The binder covers an acidic loop, the helix that follows it and a neighbouring hydrophobic patch on a bacterial DUF2922 domain-containing protein. It is an antibody Fv with a heavy chain (HC) and a light chain (LC). All structures and binding effects described here come from computation, not experiment.

Target: MAETLQMVFTTTQGRNTTLSVTDPDSEITALDVEAVMDSVITRNVFETTGGDIVSKVRSQIVSRDVDVLAEY

Starting design: VH: EVQLVESGAEVVKPGASVKMSCKASGYTLNFWVIHWIKQTPGQGLEWIGAIYSVFDIASYTQKFKVKATLTSDKSSSTAYMQLSSLTSEDSAVYFCARPVGRKHSGMAYWGQGTSVTVSS VL: DIVMTQSPASLTVSLGQRATISCRASKSVTRRGLSTLHWYQQRPGQPPKLLIYLASNLKSGVPARFNGSGSGTDFTLNIHPVEEEDAATYYCQHEQVGTSTFGSGTKLEIK

In silico complex, binder last:
């Protein structure tokens, strides 16, 4: 099952931005994800259309199942 | 199942540097973390820091910020720790460990330990 | 910085009796309803082994004679009944975002 880690932040202009990583460790912990998000904010090295990344909103794992009904 | 395999024991002279490794076996992953822990007789366990496989991020305890440098090689799922300017106080067993549980963790996976002996 | 204080530093317990090990934090370790406080067993020559996570949850494969309890700043590991194989050093650990702290350890001997 393919999973994507999404790390959602606010920017200086108030818009949300998301950093995504595919295939995270299946047992990655919320504390470790938060530590990465804090470092992203502190390092301020990502450019976004909404300005600098300034605070955390949430982190989440998204997975998708596809049940193919038929191929033609 | 993930196993952590650490590099072998080191005997080194004061003032030298040593670089040890911790290889995770298992899936190829884009986001992972390895924590490093020092153990000396009488001092118990001391957390050194953590290395993340993304964004060149490492966290350190203040005590180890100058002593230790944590790096990773994502393509080989290997974490590295370099210790610099070695003294006898750096003689210890160094463990790598990986926390589990998405909400919050204990460190369920531990390497076997790398023994470092700093000797004249 | 949070200081984790374990007591006692060592104890000797008769086979079949109860061992009680205490871990106290200088500040509350409860965050968003979770106490990120874990217990480990370490036998000589081996890496630590996770026994209990989040104060009271047994790690899979750990015998039910191990019990963790507590909240806030005060936590307890109980072993009852103590068995020969429980002779080891026990550590508590608090995890925070980007840092972690271990207690000083408690050596358990069986008589």
């Amino acid at each position: 099952m393919a999973e994507t880690l999404q790390m959602v932040f606010t920017t200086t202009q108030g818009r949300n931005t998301t950093l995504s990583v595919t295939d995270p460790d299946s047992e990655i912990t919320a504390l470790d994800v938060e530590a990465v998000m804090d470092s992203v904010i502190t390092r301020n090295v990502f450019e976004t259309t909404g300005g600098d990344i300034v605070s955390k909103v949430r982190s989440q794992i998204v997975s998708r199942d596809v049940d193919v009904l038929a191929e033609y | 199942e993930v196993q952590l395999v650490e590099s072998g024991a080191e005997v080194v002279k004061p003032g030298a540097s040593v670089k040890m490794s911790c290889k995770a076996s298992g899936y190829t992953l884009n986001f992972w973390v390895i924590h490093w822990i020092k153990q000396t007789p009488g001092q118990g366990l001391e957390w050194i820091g953590a290395i993340y496989s993304v964004f060149d991020i490492a966290s350190y305890t203040q005590k180890f910020k100058v002593k230790a440098t944590l790096t990773s090689d994502k393509s080989s799922s290997t974490a590295y720790m370099q210790l610099s300017s070695l003294t006898s106080e750096d003689s210890a067993v160094y463990f790598c460990a990986r926390p589990v549980g998405r909400k919050h963790s204990g460190m369920a996976y531990w390497g076997q330990g790398t023994s470092v002996t700093v000797s004249s | 910085d949070i200081v984790m204080t374990q007591s006692p530093a060592s104890l000797t317990v008769s086979l079949g009796q109860r061992a009680t090990i205490s871990c106290r934090a200088s500040k509350s370790v409860t965050r968003r309803g979770l106490s990120t406080l874990h217990w480990y067993q370490q036998r000589p020559g081996q890496p630590p082994k996770l026994l209990i996570y989040l104060a009271s949850n047994l790690k899979s494969g750990v015998p039910a004679r191990f019990n963790g309890s507590g909240s806030g700043t005060d936590f307890t590991l109980n072993i009852h009944p103590v068995e020969e194989e429980d002779a080891a050093t026990y550590y508590c650990q608090h995890e925070q975002v980007g840092t972690s702290t271990f207690g000083s350890g408690t050596k358990l001997e069986i008589k």

Numbering runs sequentially along each chain, without an antibody numbering scheme. Binder residues carry HC or LC, and unprefixed residues belong to the target. Each candidate is made from, and compared with, the best design so far, called the incumbent.

The first candidate is HC L29S/V100S. HC Leu29 in CDR-H1 rests against Asp25, and HC Val100 in CDR-H3 against Glu27, both in the acidic loop. Should these edits be adopted, the target is predicted to be held more tightly. HC Ser29 stays against Asp25, HC Ser100 only grazes the loop, and HC Tyr109 gains a hydrogen bond to Glu27. Small polar side chains may be easier to accommodate here than branched hydrophobic ones, though neither edit is tested alone. This candidate becomes the incumbent.

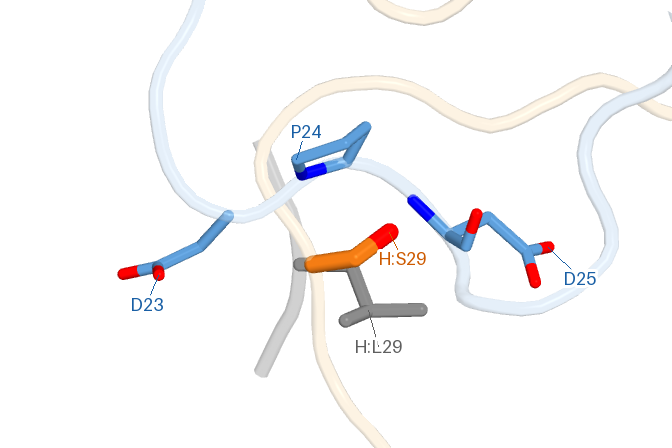
HC L29S beside Asp23, Pro24 and Asp25, with the old side chain gray, the new one orange and target residues blue. In every panel, a dashed line is a polar contact in that particular model; the text counts only contacts that most of the models share.

Next comes HC Y27P/Y52T/S100N/H104F. HC Tyr52 in CDR-H2 hydrogen-bonds to Asp32 and lies along the helix at Ala35 and Val36, while the other three residues brush the loop. This variant is expected to bind far less tightly than the incumbent. HC Thr52 reaches only Val36, HC Pro27 has no stable contact, and HC Phe104 picks up Ala30 and Leu31. Reduced coverage of the helix is a plausible cause.

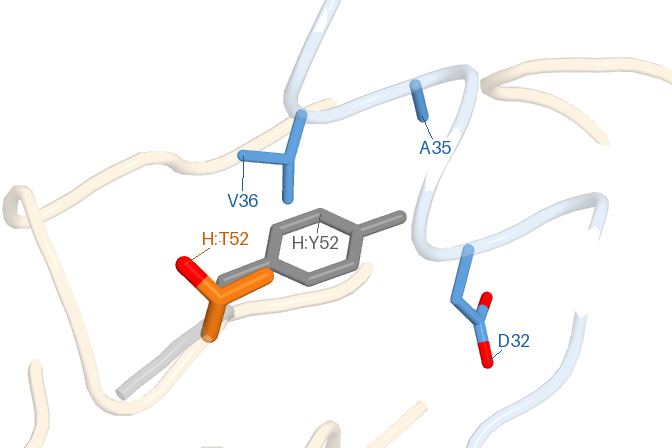
HC Y52T with Asp32, Ala35 and Val36.

HC P99S/S100F/S105Y/A108G reworks CDR-H3. HC Pro99 sits against Thr29, HC Ser100 skims Glu27 and Thr29, HC Ser105 skims Leu31, and HC Ala108 makes no lasting contact. Introducing these edits is predicted to raise binding. HC Ser99 hydrogen-bonds to Asp32, while HC His35 gives up its own bond there, and HC Tyr105 covers Thr29 and Leu31. HC Phe100 hardly meets the target and HC Gly108 stays clear. The gain may reflect the new contacts or a better-fitting loop shape. All four edits pass into the new incumbent.

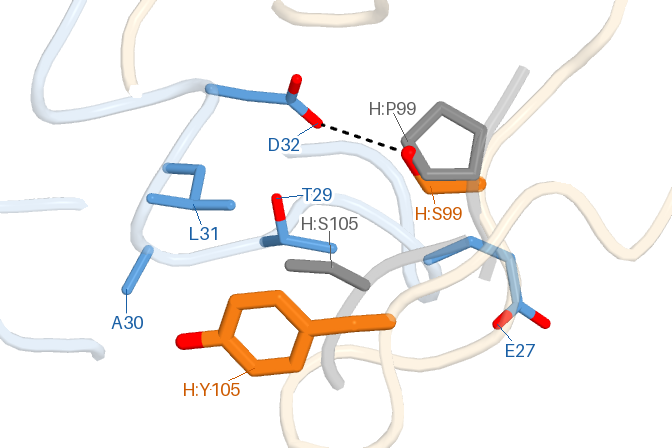
HC P99S/S105Y with Thr29, Leu31 and Asp32.

HC F55P is paired with LC R32E. HC Phe55 in CDR-H2 nestles among Met7, Val36, Val40 and Phe46, its backbone hydrogen-bonded to Arg43, and LC Arg32 forms a salt bridge with Glu34. Carrying both edits, the binder is impaired in modelled binding relative to the incumbent. HC Pro55 retains only Val36, and Glu34 loses its bridges to both LC Arg31 and the edited position. Poorer hydrophobic burial and repulsion between glutamates could each contribute.

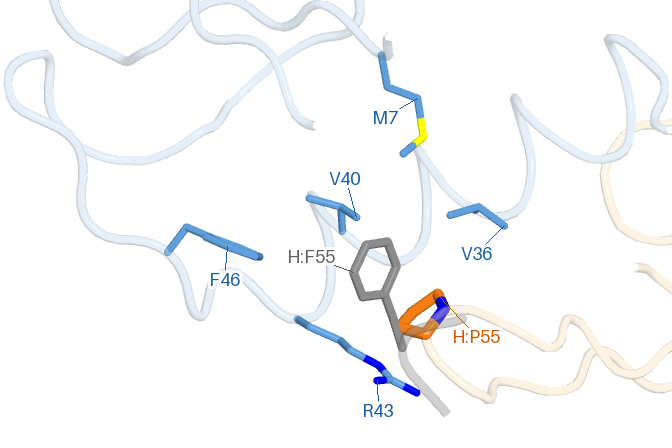
HC F55P with Met7, Val36, Val40, Arg43 and Phe46.

Another candidate combines HC Y52R/R98K/S99T with LC T36S. HC Tyr52 lies on the helix, HC Arg98 pairs with Asp25 and leans on Glu27, HC Ser99 bonds to Asp32, and LC Thr36 grazes Leu31. Predicted binding after these edits is reduced. HC Arg52 gains a salt bridge to Asp32 but leaves Ala35, HC Lys98 keeps only Asp25, and HC Thr99 turns to Glu27 and Thr29. HC Tyr105 also loses its packing. The added charge pair apparently cannot offset the other changes.

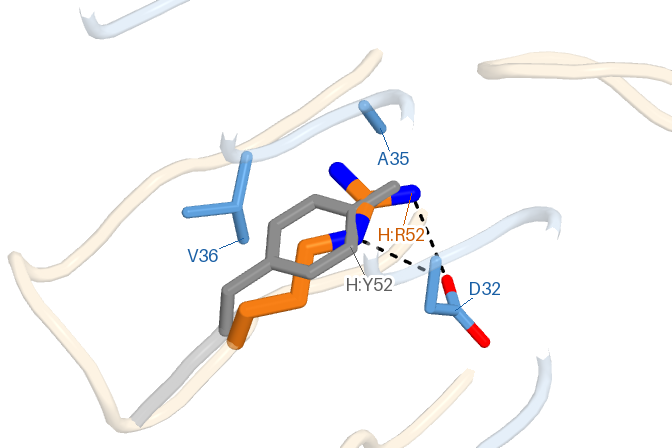
HC Y52R with Asp32, Ala35 and Val36.

HC Y52N/F55G replaces two CDR-H2 rings, one on the helix and one in the hydrophobic patch. Should the pair be adopted, the target is expected to be held far more weakly. HC Asn52 touches only Val36, HC Gly55 scarcely reaches Arg43, and HC Val54 and HC Ile57 both come away from Val36. The rings probably bury nonpolar surface and help seat their neighbours.

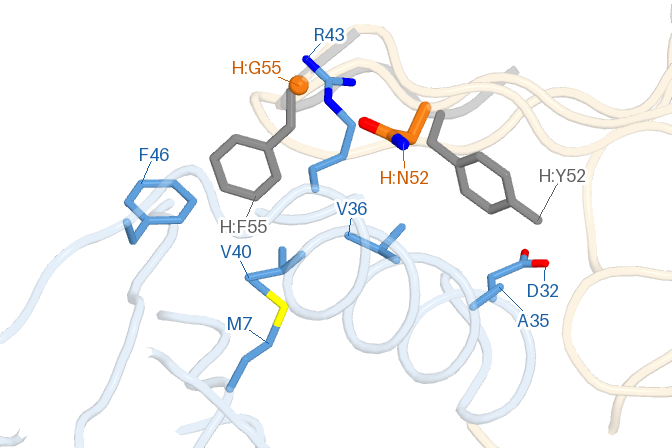
HC Y52N/F55G with Met7, Asp32, Val36, Val40 and Phe46.

HC S99Y with LC T36F puts aromatics in place of the serine bonded to Asp32 and the threonine near Leu31. By prediction, this variant should bind less tightly than the incumbent. HC Tyr99 meets Thr29 and LC Phe36 meets Leu31, but the Asp32 bond disappears, as does the bridge from LC Arg31 to Glu34. The extra bulk may shift the surrounding interface.

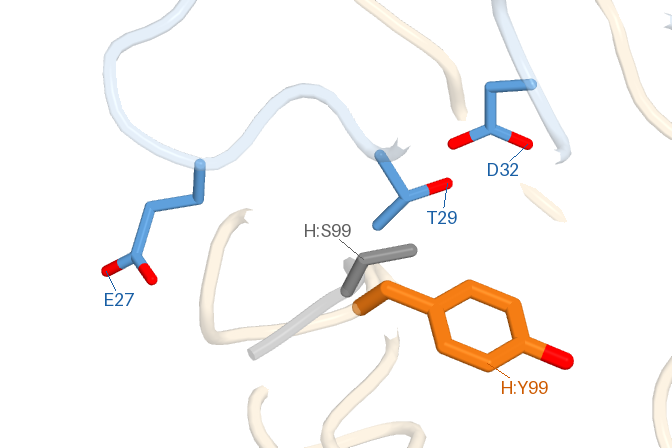
HC S99Y with Glu27, Thr29 and Asp32.

HC R102S/Y105M alters two CDR-H3 residues. HC Arg102 forms a salt bridge with Glu3, hydrogen-bonds to the backbone of Pro24, Asp25 and Ser26, and lies against Ile28 and Ile61. HC Tyr105 covers Thr29 and Leu31. Introducing the pair is computed to lower binding sharply. HC Met105 preserves both contacts, whereas HC Ser102 merely skims the loop. That points to the arginine, whose long side chain can pair with an acid and donate several hydrogen bonds at once.

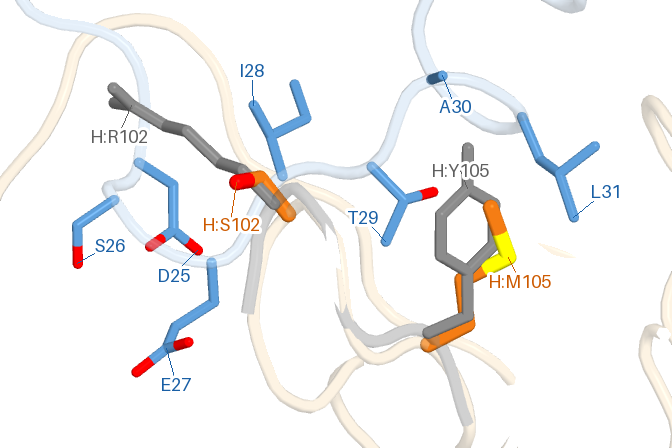
HC R102S/Y105M along the target from Asp25 to Leu31.

HC Y52L/R98Y replaces the tyrosine on Asp32, Ala35 and Val36 and the arginine paired with Asp25. Carrying these edits, the binder is greatly impaired in predicted binding. The complex cannot be modelled reliably, so there are no new contacts to explain the result, although tyrosine cannot supply the charge for a salt bridge.

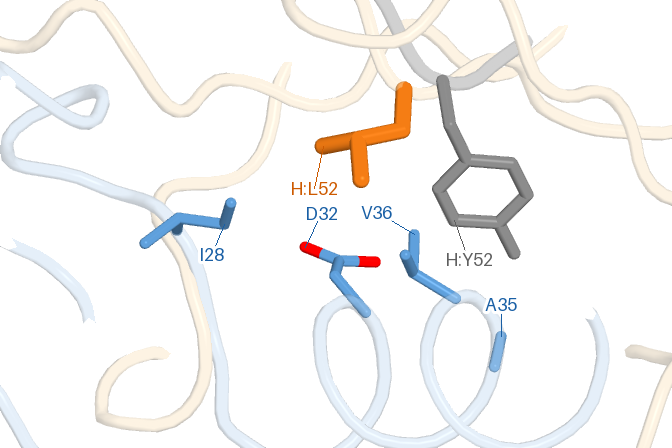
HC Y52L, overlaid on the incumbent's pose, with Ile28, Asp32, Ala35 and Val36.

HC F100Y comes with LC R32N. HC Phe100 lightly touches Glu27, and LC Arg32 pairs with Glu34. Computed binding after these edits is about unchanged, and the incumbent stays. HC Tyr100 remains peripheral, LC Asn32 loses the bridge, and HC hydrogen bonds to Glu27 and Asp32 lapse. These interactions seem dispensable here, perhaps in part because LC Arg31 still serves Glu34.

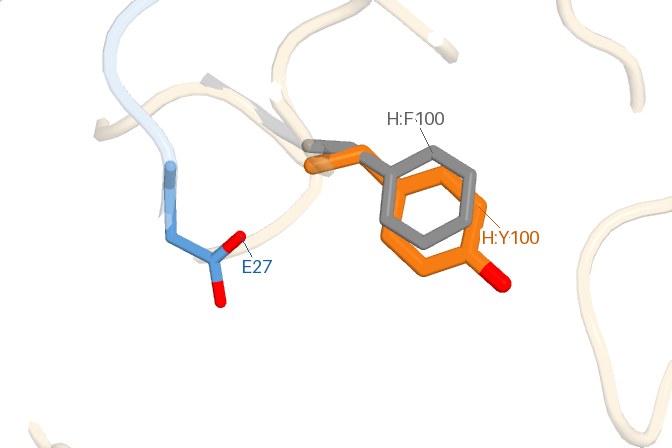
HC F100Y beside Glu27.

LC R32N appears again, now with HC R102T, replacing the arginines that pair with Glu34 and Glu3 respectively. Should both be adopted, the modelled hold on the target will be weaker. LC Asn32 is again disengaged, and HC Thr102 makes only glancing contact with the loop. Since the LC edit is tolerated in the previous candidate, losing HC Arg102 is the likelier cause.

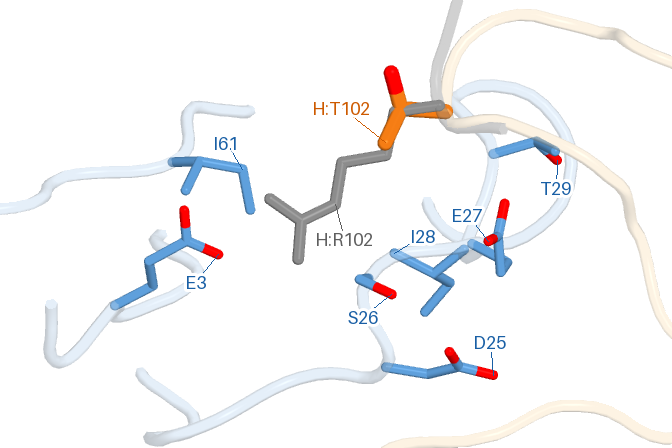
HC R102T with Glu3, Asp25, Ser26, Ile28 and Ile61.

HC N30F/Y52Q is combined with LC R31S/E95M. HC Asn30 hydrogen-bonds to Thr22 and the Asp23 backbone, HC Tyr52 covers the helix, LC Arg31 pairs with Glu34, and LC Glu95 brushes Leu31. This variant is predicted to bind much less tightly than the incumbent. HC Phe30 holds Asp23 but not Thr22, HC Gln52 keeps only Val36, and LC Ser31 leaves Glu34. These separate losses probably add up.

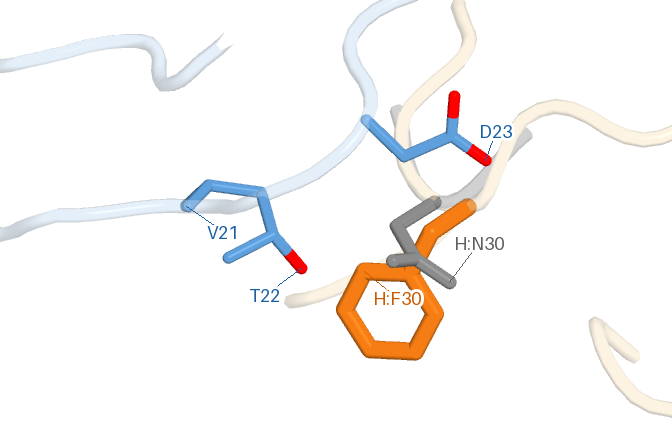
HC N30F with Val21, Thr22 and Asp23.

HC S29Y/F31L/F100D is tried with LC E95D. HC Phe31 sits among Leu5, Pro24, Ile28 and Val36, HC Ser29 rests on Asp25, and the other two residues are marginal contacts. Introducing the set is expected to lower binding greatly. HC Tyr29 adds loop contacts, but HC Leu31 keeps only Ile28 and its backbone bond to Asp25. Leucine may underfill the hydrophobic site, and HC Asp100 may be repelled by Glu27.

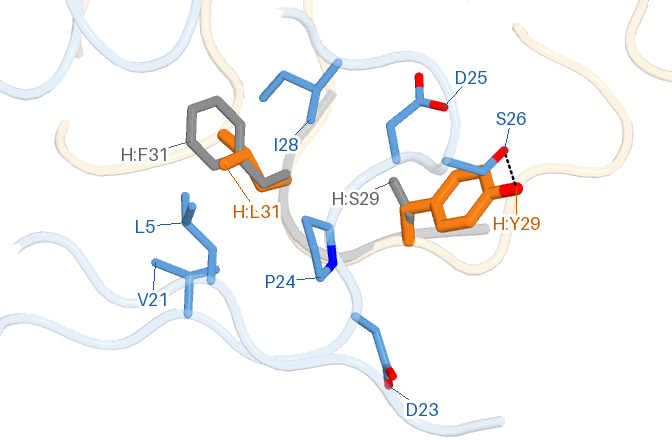
HC S29Y/F31L with Leu5, Pro24, Asp25, Ser26 and Ile28.

In HC N30L/V54T/F55Y/Y105D, the outgoing residues touch, in order, Thr22 and Asp23, Val21 and Val36, the patch around Met7, and Thr29 and Leu31. Carrying these edits, the binder falls far below the incumbent in computed binding. No trustworthy bound arrangement emerges, so contacts cannot identify a cause. Chemically, HC Leu30 lacks the amide for bonding to Thr22, and HC Asp105 brings negative charge toward an acidic surface.

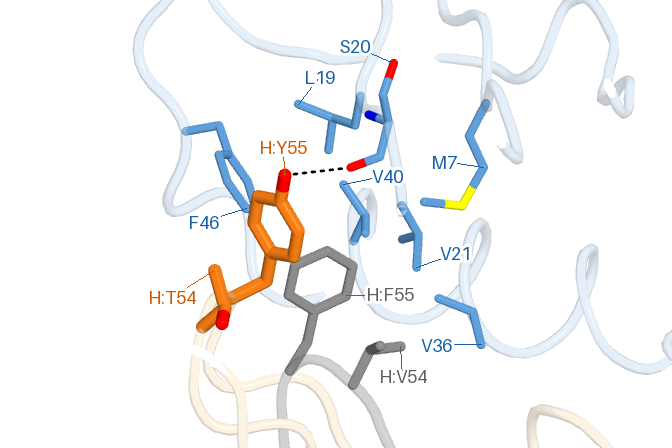
HC V54T/F55Y with Met7, Val21, Val36, Val40 and Phe46.

HC S29A/F55Y/S99A/Y105H changes the serines at Asp25 and Asp32, the phenylalanine in the hydrophobic patch and the tyrosine over Thr29 and Leu31. Predicted binding after these edits is essentially unchanged, so none is kept. HC Ala29 still meets Asp25, and HC Tyr55 retains Met7, Val36 and Phe46, suggesting that either ring serves. HC His105 disengages at little apparent cost. HC Ala99 loses the Asp32 bond, but HC His35 regains one and may compensate.

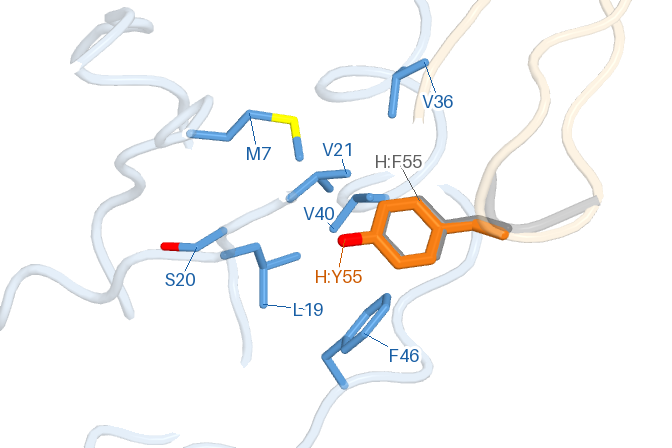
HC F55Y with Met7, Val21, Val36, Val40 and Phe46.

HC G101K is joined by LC T36Q. HC Gly101 bonds to Glu27 through its backbone, and LC Thr36 sits at the edge of Leu31. Should these edits be adopted, the target is predicted to be held more weakly. HC Lys101 loses that bond without forming a salt bridge, HC Tyr109 also leaves Glu27, and LC Gln36 stays marginal. Glycine may permit a loop shape that lysine disfavors.

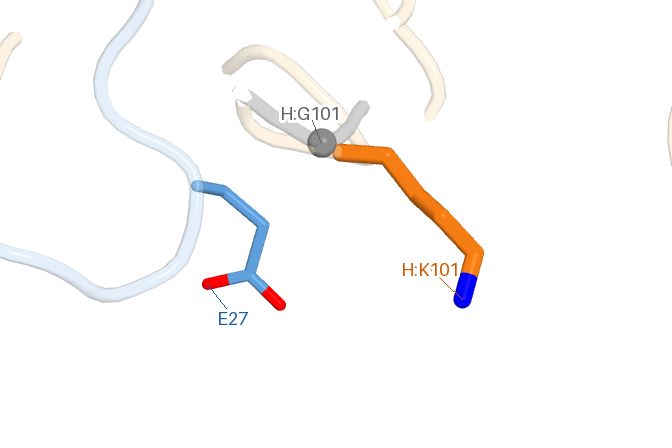
HC G101K beside Glu27.

HC S29I/N30F/F55M accompanies LC V97I. The original HC residues touch Asp25, Thr22 and Asp23, and the hydrophobic patch, while LC Val97 meets Glu34 and Ala35. This variant is expected to bind far less tightly than the incumbent. Both isoleucines keep the existing contacts, but HC Phe30 loses Thr22 and HC Met55 loses Met7 and Val36, making those two edits the likelier causes.

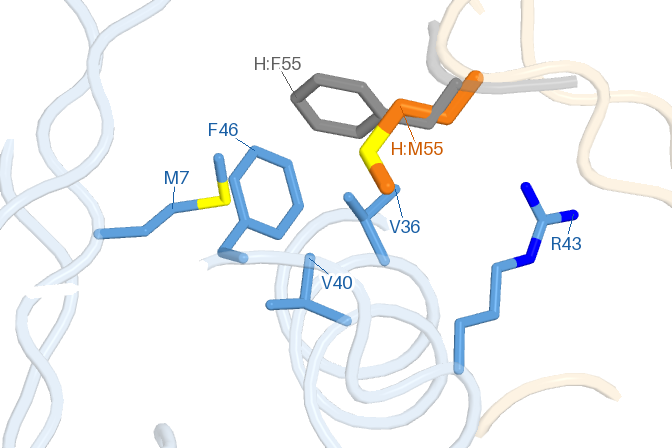
HC F55M with Met7, Val36, Val40, Arg43 and Phe46.

HC R102K with LC T36N replaces the arginine spanning Glu3 and the loop, and the threonine near Leu31. Introducing them is predicted to lower binding. HC Lys102 keeps the Glu3 bridge and gains a backbone bond to Ala30, but loses the bonds to the loop backbone and the contacts with Ile28 and Ile61. LC Asn36 makes no stable contact. Positive charge alone appears insufficient at HC position 102.

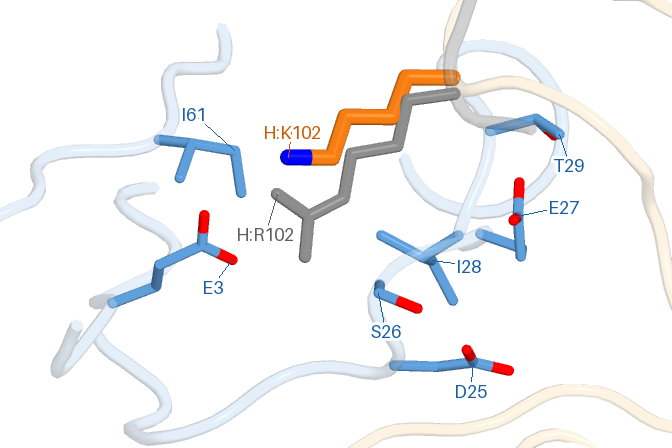
HC R102K with Glu3, Asp25, Ser26, Ile28 and Ile61.

The best design overall is the third candidate, which differs from the start by HC L29S/P99S/V100F/S105Y/A108G. It is predicted to bind far better than the starting design, with a confidently modelled interface.

Final design: VH: EVQLVESGAEVVKPGASVKMSCKASGYTSNFWVIHWIKQTPGQGLEWIGAIYSVFDIASYTQKFKVKATLTSDKSSSTAYMQLSSLTSEDSAVYFCARSFGRKHYGMGYWGQGTSVTVSS VL: DIVMTQSPASLTVSLGQRATISCRASKSVTRRGLSTLHWYQQRPGQPPKLLIYLASNLKSGVPARFNGSGSGTDFTLNIHPVEEEDAATYYCQHEQVGTSTFGSGTKLEIK

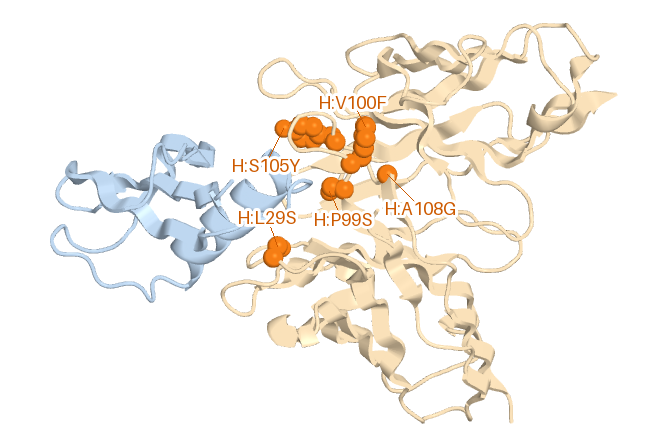
The whole final complex, with the target pale blue, the binder pale orange and side chains that differ from the start as orange spheres.

For this target, the predictions favor aromatic rings on the hydrophobic surface around Val36: HC Phe31, HC Tyr52, and phenylalanine or tyrosine at HC position 55. Along the acidic loop they favor HC Arg102 reaching Glu3 and the loop backbone, HC Asn30 bonding to Thr22, and HC Arg98 facing Asp25, with LC Arg31 meeting Glu34 on the helix. Small residues suit HC positions 29, 99 and 101, while HC positions 100 and 105 and LC position 32 allow some variation. Because the edits come in groups, these preferences are inferences. The predictions argue against replacing the three rings with nonaromatic side chains, swapping HC Arg102 even for lysine, making HC position 30 hydrophobic, or adding acids near Glu27 and Glu34.